Substitutions in a minibinder against Drosophila tetratricopeptide repeat protein 12

This site on Drosophila tetratricopeptide repeat protein 12 is a helical surface where aliphatic and aromatic side chains lie among polar and charged ones. A binder has to shield the nonpolar groups from water while leaving the polar groups either solvated or paired.

Target sequence: MSAYVHTELHEDFLQKPSKVDDTIRLLHEIAKAAKEKSEVDISAGVTDTSFMVMNRLEKKSSIRRSTIKFRNLDQMTFMRQIDVSNEERRKARLERMAVANSYRRLGNMEYRRNNYDKAIEFYTSGLNYIVDSPVLFVNRSLCNIKKREYKHALLDLDYVLNKLDEHCLRALLYKAGTLKRMNNEAGFEECVANALRYNRSKKDYIEYFLDKMRSDF

Starting minibinder, 71 residues: MLEVIAEAIAIAYELKAVDLAGDEAGIRRVVEKMRIHLQVIAQGAKDDPENAAFYDVTYDTLKTSYDDYAS

In silico complex, binder last:
């Protein structure tokens, strides 16, 4: 088999991934999100598609209220201003989520390269845009675990469990692993018990994680 | 904003092309274009605060390749 393989099949230089490919991919995603923002801004003001969407939303709101005082044009104008303001706040949050997601991906890229300090910086930048993302906190905690900064990791994990999602499986498992590394056996066992209690359908994964944690966490 | 992001993409493709060709002088030229465009992106965030988030993440994304090739 190998003795007959054509030399062109052995030359991997044509298929070698470029260091820049992640940058190109991420920039295209950012451009897509930015273009969607620009198209939504235009649609909210001028397009036929925007007009049709606004009409459906206005009908839902108007159906509940329009039957009482429809003849008041000032009231109808006020209702539209309220609906547009709520839509603007929703769009702003979606934009912040898109940017935070891009920072999550930048952080993940640096994490895979074992650049844990840089990954922490990117996850932290994402948290500047979405302050209540369990994924960003948990990902940052994993970086700190890899750096053996266990107390810093616990701060992020405890924030998730106490303020964001008491049942978060990743947070419970990473906390369990961290406490085990800190020789806190009671805390470890409590986290495992809670992981199983709140995530019973994930029992096989929990057991797999605990087995891997013994050998290489 | 969209034009600034598109230029960052164009520069990244240029970098990929000169790197794959092994063109060391080309790499140096594109790295200098990246440095200049990083300044344009940073200024864009200041000039257009409504879109600063997109400028900031574009800057950080392009900078990862700049740091890889400028060292």
């Amino acid at each position: 088999m190998s003795a007959y393989v054509h030399t062109e099949l052995h030359e991997d230089f044509l298929q070698k991934p470029s260091k820049v490919d992640d940058t190109i991919r991420l920039l295209h995603e950012i451009a897509k999100a930015a273009k969607e923002k620009s198209e939504v801004d235009i649609s909210a003001g001028v397009t036929d598609t925007s007009f049709m969407v606004m009409n459906r939303l206005e009908k839902k709101s108007s159906i509940r209220r329009s039957t009482i005082k429809f003849r008041n044009l000032d009231q109808m104008t006020f209702m539209r201003q309220i609906d547009v303001s709520n839509e603007e706040r929703r769009k702003a949050r979606l934009e912040r989520m898109a940017v935070a997601n891009s920072y999550r991906r930048l952080g993940n890229m640096e994490y895979r390269r074992n650049n844990y300090d840089k990954a922490i910086e990117f996850y932290t930048s994402g948290l500047n845009y979405i302050v209540d993302s369990p994924v960003l906190f948990v990902n940052r905690s994993l970086c700190n675990i890899k750096k053996r900064e266990y107390k810093h990791a616990l701060l992020d994990l405890d924030y998730v469990l106490n303020k964001l999602d008491e049942h978060c499986l990743r947070a419970l498992l990473y906390k369990a692993g961290t406490l085990k590394r800190m020789n806190n056996e009671a805390g470890f066992e409590e986290c495992v018990a809670n992981a199983l209690r709140y995530n019973r359908s994930k029992k096989d994964y929990i057991e797999y994680f605990l087995d891997k944690m013994r050998s290489d966490f | 904003m969209l034009e600034v992001i598109a230029e960052a993409i164009a520069i990244a493709y240029e970098l990929k092309a000169v790197d794959l060709a092994g063109d060391e002088a080309g790499i140096r030229r594109v790295v200098e274009k990246m440095r200049i465009h990083l300044q344009v992106i940073a200024q864009g965030a200041k000039d257009d605060p409504e879109n600063a988030a997109f400028y900031d993440v574009t800057y950080d994304t392009l900078k990862t390749s700049y740091d890889d090739y400028a060292s």

The binder meets the target mainly through its helices 1 and 3. None of these designs has been made or assayed, so all structures and binding effects are computed. Each variant is built on, and compared with, the current lead, meaning the best design up to that point.

1. A first look at A12F predicts much weaker binding. Ala12, in binder helix 1, rests against target Ile24. With phenylalanine there, the binder cannot be placed reliably on the target, so there are no new contacts to read. The rigid ring may be too bulky for the space. Ala12 stays.

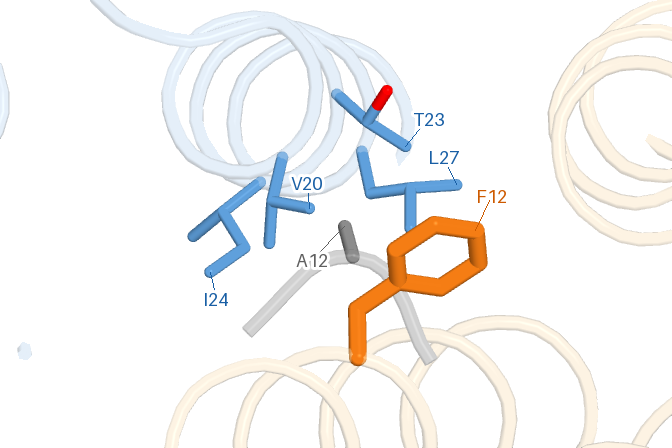
A12F is shown with target Val20, Thr23, Ile24 and Leu27, with the old side chain in gray, the new one in orange and target residues in blue. In every panel, a dashed line is a polar contact in that particular model; the text follows the consensus of the predictions, so the two can differ.

2. Once S65L is in the sequence, predicted affinity is higher. Ser65, in binder helix 3, touches and hydrogen-bonds to target Thr23. Leucine gives up the bond but reaches across target Lys19, Val20 and Thr23, and covering this larger nonpolar area probably outweighs the loss. Binder Asp68 also switches its salt bridge from target Arg113 to Lys19. This variant becomes the current lead.

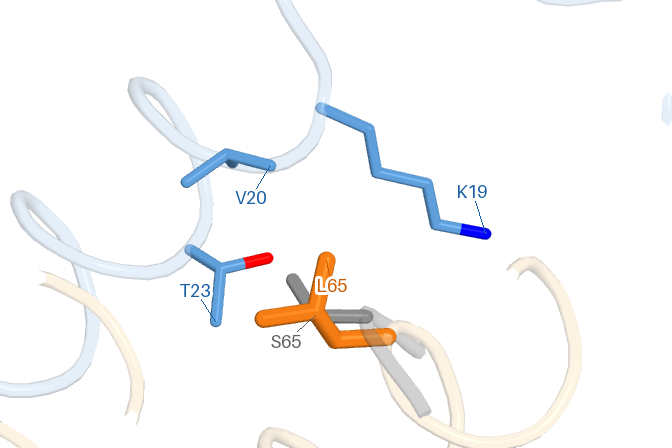
S65L is shown with target Lys19, Val20 and Thr23.

3. Introducing L65T lowers the binder's modelled affinity. Threonine restores the hydrogen bond to target Thr23 but loses leucine's packing against target Lys19, Val20 and Thr23. The salt bridge from binder Asp68 to target Lys19 goes too. Nonpolar reach appears to be worth more here than a hydroxyl, and Leu65 stays.

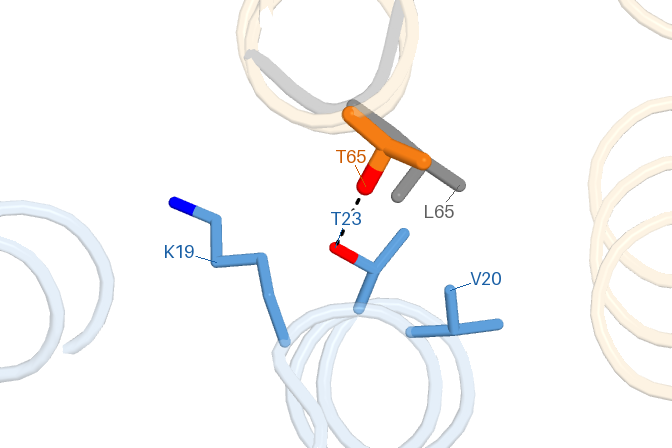
L65T is shown with target Lys19, Val20 and Thr23.

4. The computed verdict on T64I is reduced binding. Thr64, in binder helix 3, lies against target Phe122. Isoleucine keeps that contact and adds target Lys19 and Leu106, so the contacts do not explain the decline. Possibly a hydroxyl is better suited to a spot near the charges of target Lys19 and Glu110. Thr64 is retained.

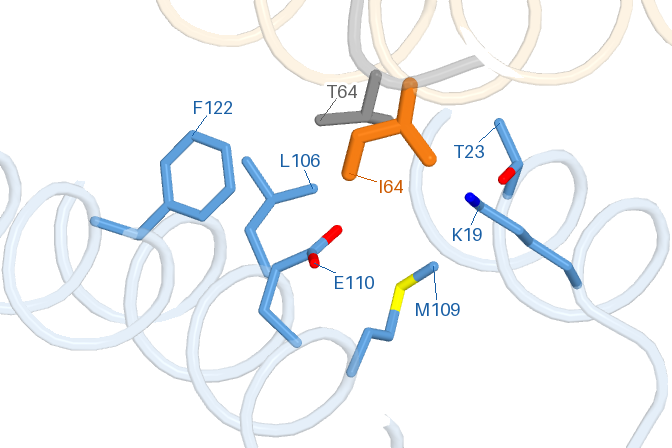
T64I is shown with target Lys19, Leu106, Glu110 and Phe122.

5. The interface of D56N+L65S is predicted to be worse than that of the current lead. Binder position 56, in helix 3, only grazes target Tyr103 and Tyr129 as either aspartate or asparagine. Binder Ser65 regains its hydrogen bond to target Thr23 but leaves Lys19 and Val20, and binder Asp68 loses its salt bridge. Variant 2 makes the loss of leucine a plausible cause, though the share due to D56N is unknown. Neither substitution is kept.

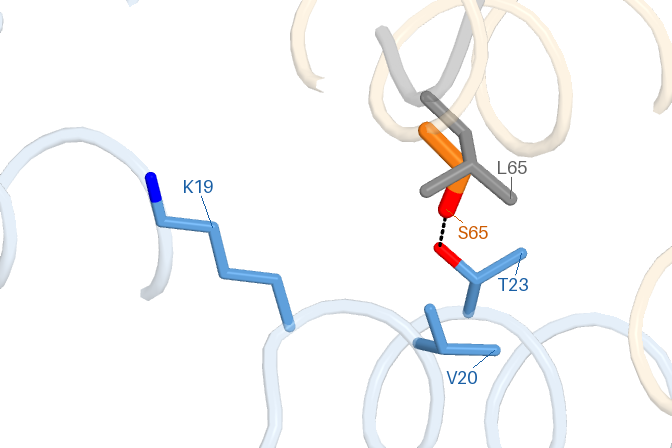
L65S is shown with target Lys19, Val20 and Thr23.

6. The L2F variant loses predicted affinity. At the start of binder helix 1, leucine and phenylalanine both sit on target Ala34 and Lys35, so the ring finds no new partner. Elsewhere, binder Ala53 leaves target Val99 and Tyr129, while binder Phe54 trades target Val99 for Tyr103 and Leu106. The larger residue may be shifting how helix 3 is seated. Leu2 stays.

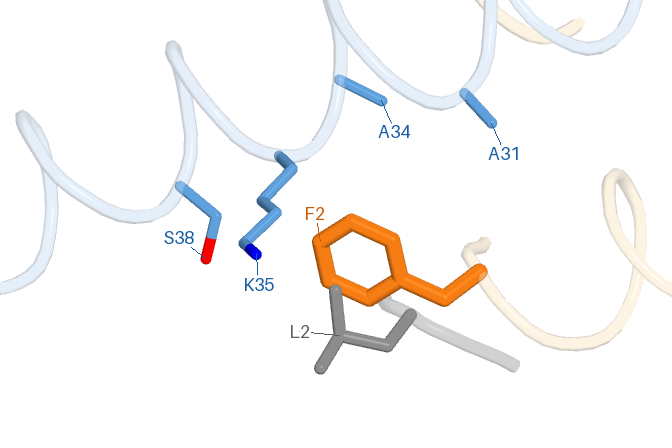
L2F is shown with target Ala31, Ala34, Lys35 and Ser38.

7. At a glance, T61G seems to hurt modelled binding severely. Thr61, in the middle of binder helix 3, presses against target Leu26 and Leu27, whereas glycine only skims target Thr23 and Leu26. Binder Ala53 and Phe54 also lose touch with target Val99. Glycine probably leaves a gap in the interface, and its flexibility may weaken the helix. Thr61 is retained.

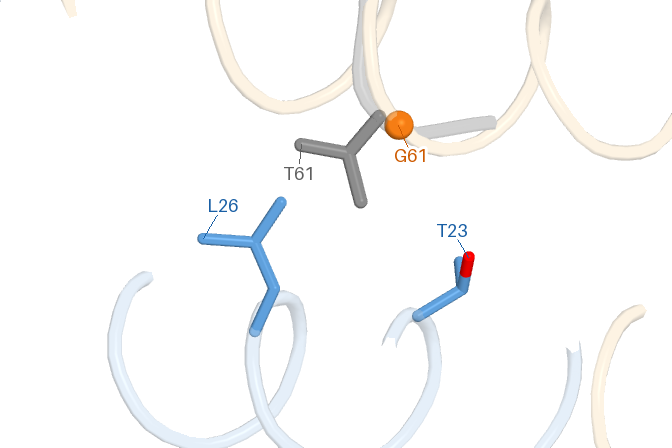
T61G is shown with target Thr23 and Leu26, with the old binder superimposed on the new pose.

8. With F54H in the sequence, affinity is expected to be about the same. Phe54, early in binder helix 3, contacts target Ala33, Ala34, Lys37 and Val99. Histidine keeps both alanines and exchanges the other two for packing and a hydrogen bond with target Glu95. The polar gain may roughly offset the lost nonpolar contact. The current lead keeps Phe54.

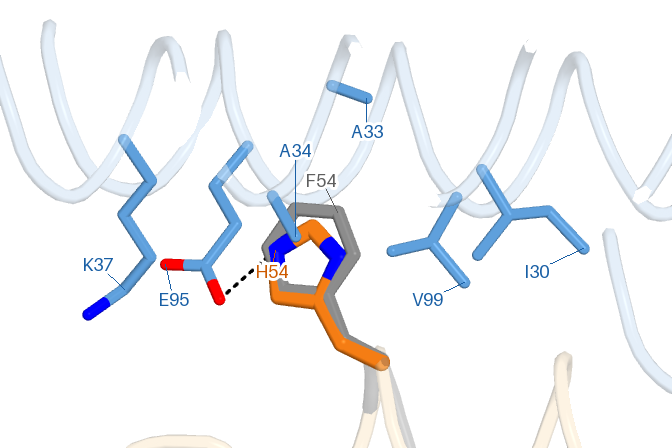
F54H is shown with target Ala33, Ala34, Lys37, Glu95 and Val99.

9. Introducing E50D leaves computed affinity essentially unchanged. Glu50, in a binder loop, holds its negative charge close to that of target Asp41. The shorter aspartate avoids this approach but makes only glancing contact with target Lys37 and Glu95. The repulsion may cost little, perhaps because water screens it. Glu50 stays.

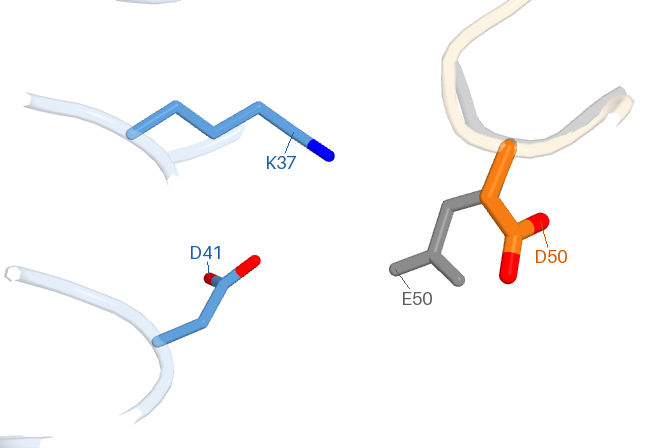
E50D is shown with target Lys37 and Asp41.

10. The predicted verdict on A12L is improved binding. Where alanine in binder helix 1 reaches only target Ile24, leucine spans Thr23, Ile24 and Leu27. Binder Thr64 also gains a hydrogen bond to target Glu110, although binder Ala8 and Lys16 lose contact with target Leu27 and Val20, respectively. Leucine presumably adapts to a space that alanine underfills and the flat ring of phenylalanine fits poorly. The current lead now carries A12L+S65L.

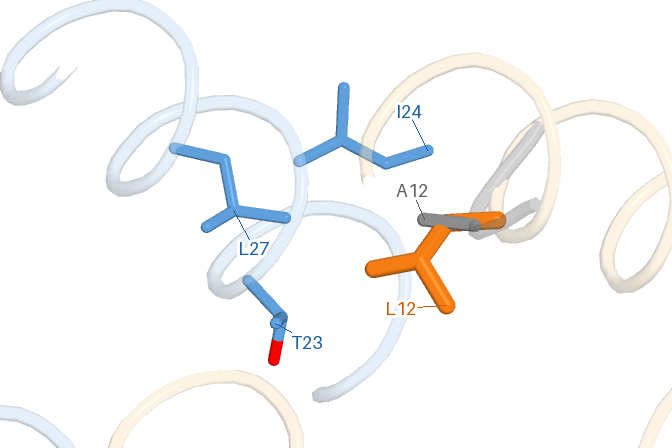
A12L is shown with target Thr23, Ile24 and Leu27.

11. The modelled interface of T58A is far worse than that of the current lead. Binder position 58, in helix 3, only brushes target Leu27 and Ile30 with either residue, so its own contacts do not account for so large a drop. The effect may be indirect, through the placement of helix 1: binder Leu12 loses target Leu27, and binder Tyr13 loses its hydrogen bond to target His28. Thr58 is retained.

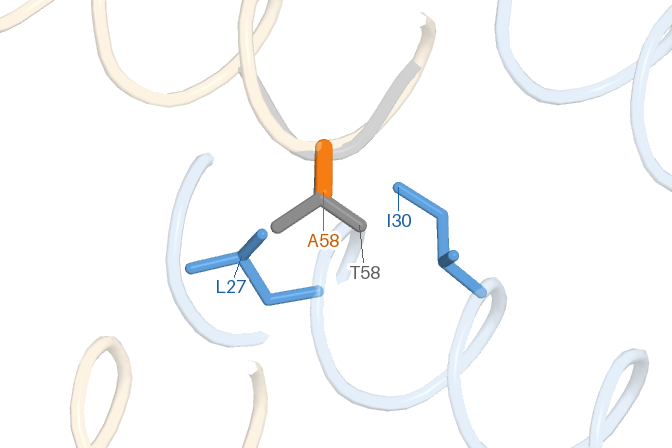
T58A is shown with target Leu27 and Ile30, with the old binder superimposed on the new pose.

12. The K16F variant loses a great deal of predicted affinity. Lys16, in binder helix 1, forms a salt bridge with target Asp21. Phenylalanine cannot pair with the acid and leans on target Val20 instead, while binder Thr64 loses its contacts with target Glu110 and Phe122. The added nonpolar contact appears to be a poor replacement for the charge pair. Lys16 stays.

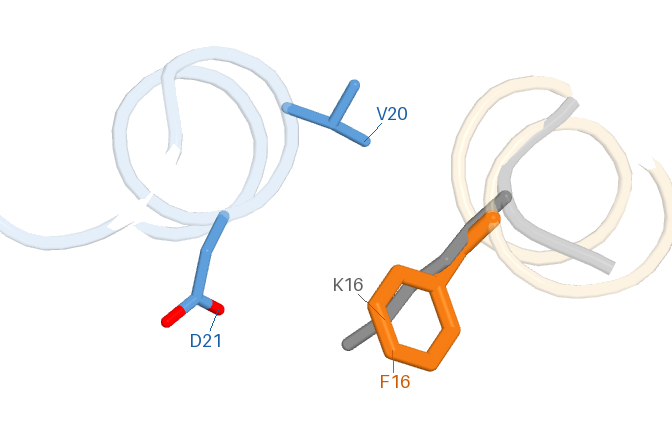
K16F is shown with target Val20 and Asp21.

13. A quick reading of Q39E+L62F is that it hurts computed binding. Binder position 39, in helix 2, has no lasting contact with the target before or after. Neither does Leu62 in helix 3, and its replacement only just reaches target Leu27. These contacts do not explain the result, and the two substitutions cannot be separated. Both are dropped.

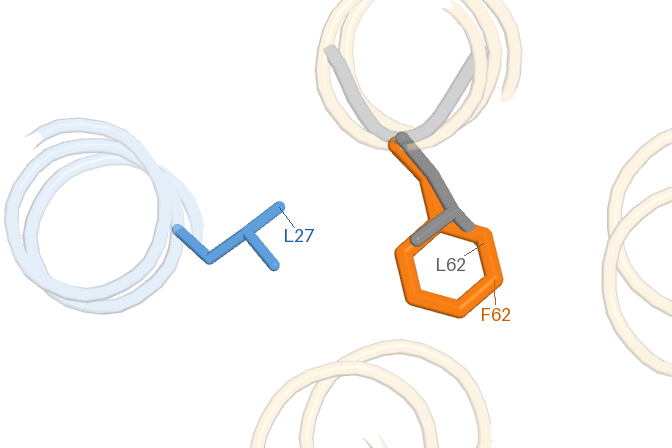
L62F is shown with target Leu27.

14. Once D56K is in place, predicted affinity is about unchanged. In the current lead, binder Asp56 has a backbone hydrogen bond with target Tyr103, and lysine also hydrogen-bonds to that tyrosine. Neither forms a salt bridge with the target, which may be why reversing the charge matters little. The current lead is unaltered.

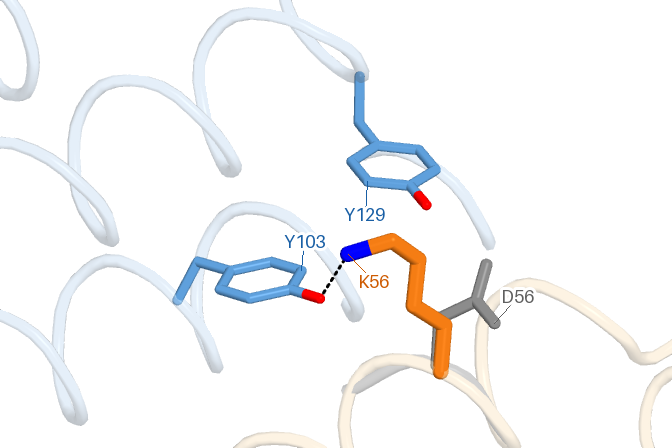
D56K is shown with target Tyr103 and Tyr129.

15. Introducing L20K+D56K raises the binder's predicted affinity. Binder position 20, in helix 1, has no persistent target contact as leucine or lysine. Binder Lys56 now only grazes target Tyr103 and Tyr129, in place of the backbone hydrogen bond made by Asp56. Since D56K alone is neutral, the gain seems to need L20K, by itself or in combination, but the contacts offer no explanation. Both substitutions are carried forward.

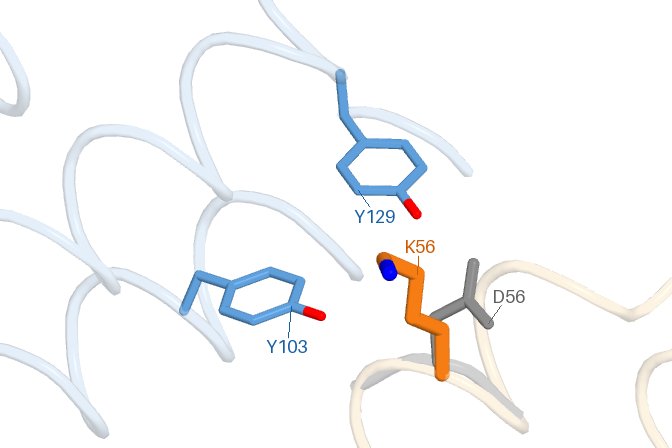
D56K is shown with target Tyr103 and Tyr129.

The best design overall is A12L+L20K+D56K+S65L. It is predicted to bind far better than the starting minibinder, and its interface is modelled with confidence.

Final sequence: MLEVIAEAIAILYELKAVDKAGDEAGIRRVVEKMRIHLQVIAQGAKDDPENAAFYKVTYDTLKTLYDDYAS

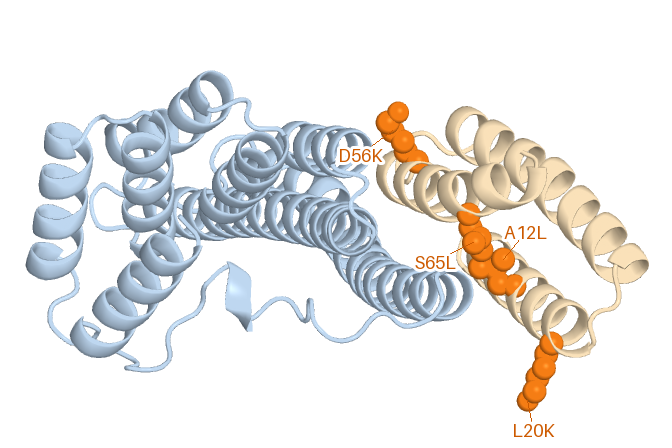
The final complex is shown with the target in pale blue, the binder in pale orange and the side chains that differ from the start as orange spheres.

The predictions favor a binder that covers the target helix around Val20, Thr23, Ile24 and Leu27 with aliphatic side chains. Leucine is the best residue tried at binder positions 12 and 65, and it also outperforms phenylalanine at position 2, over target Ala34 and Lys35. Charge pairs border this patch, with binder Lys16 meeting target Asp21 and binder Asp68 meeting target Lys19, though position 68 is not itself varied.

Along binder helix 3, the predictions favor keeping threonine at 61 against target Leu26 and Leu27, at 64 beside target Glu110 and Phe122, and at 58 despite its light contact. Binder position 54 accepts phenylalanine or histidine, and position 50 accepts either acid. Lysines at binder positions 20 and 56 are favored together, for reasons that remain unclear. The substitutions to avoid are phenylalanine at 2, 12 or 16, a small polar residue at 65, isoleucine at 64, and trimming the side chain at 58 or 61.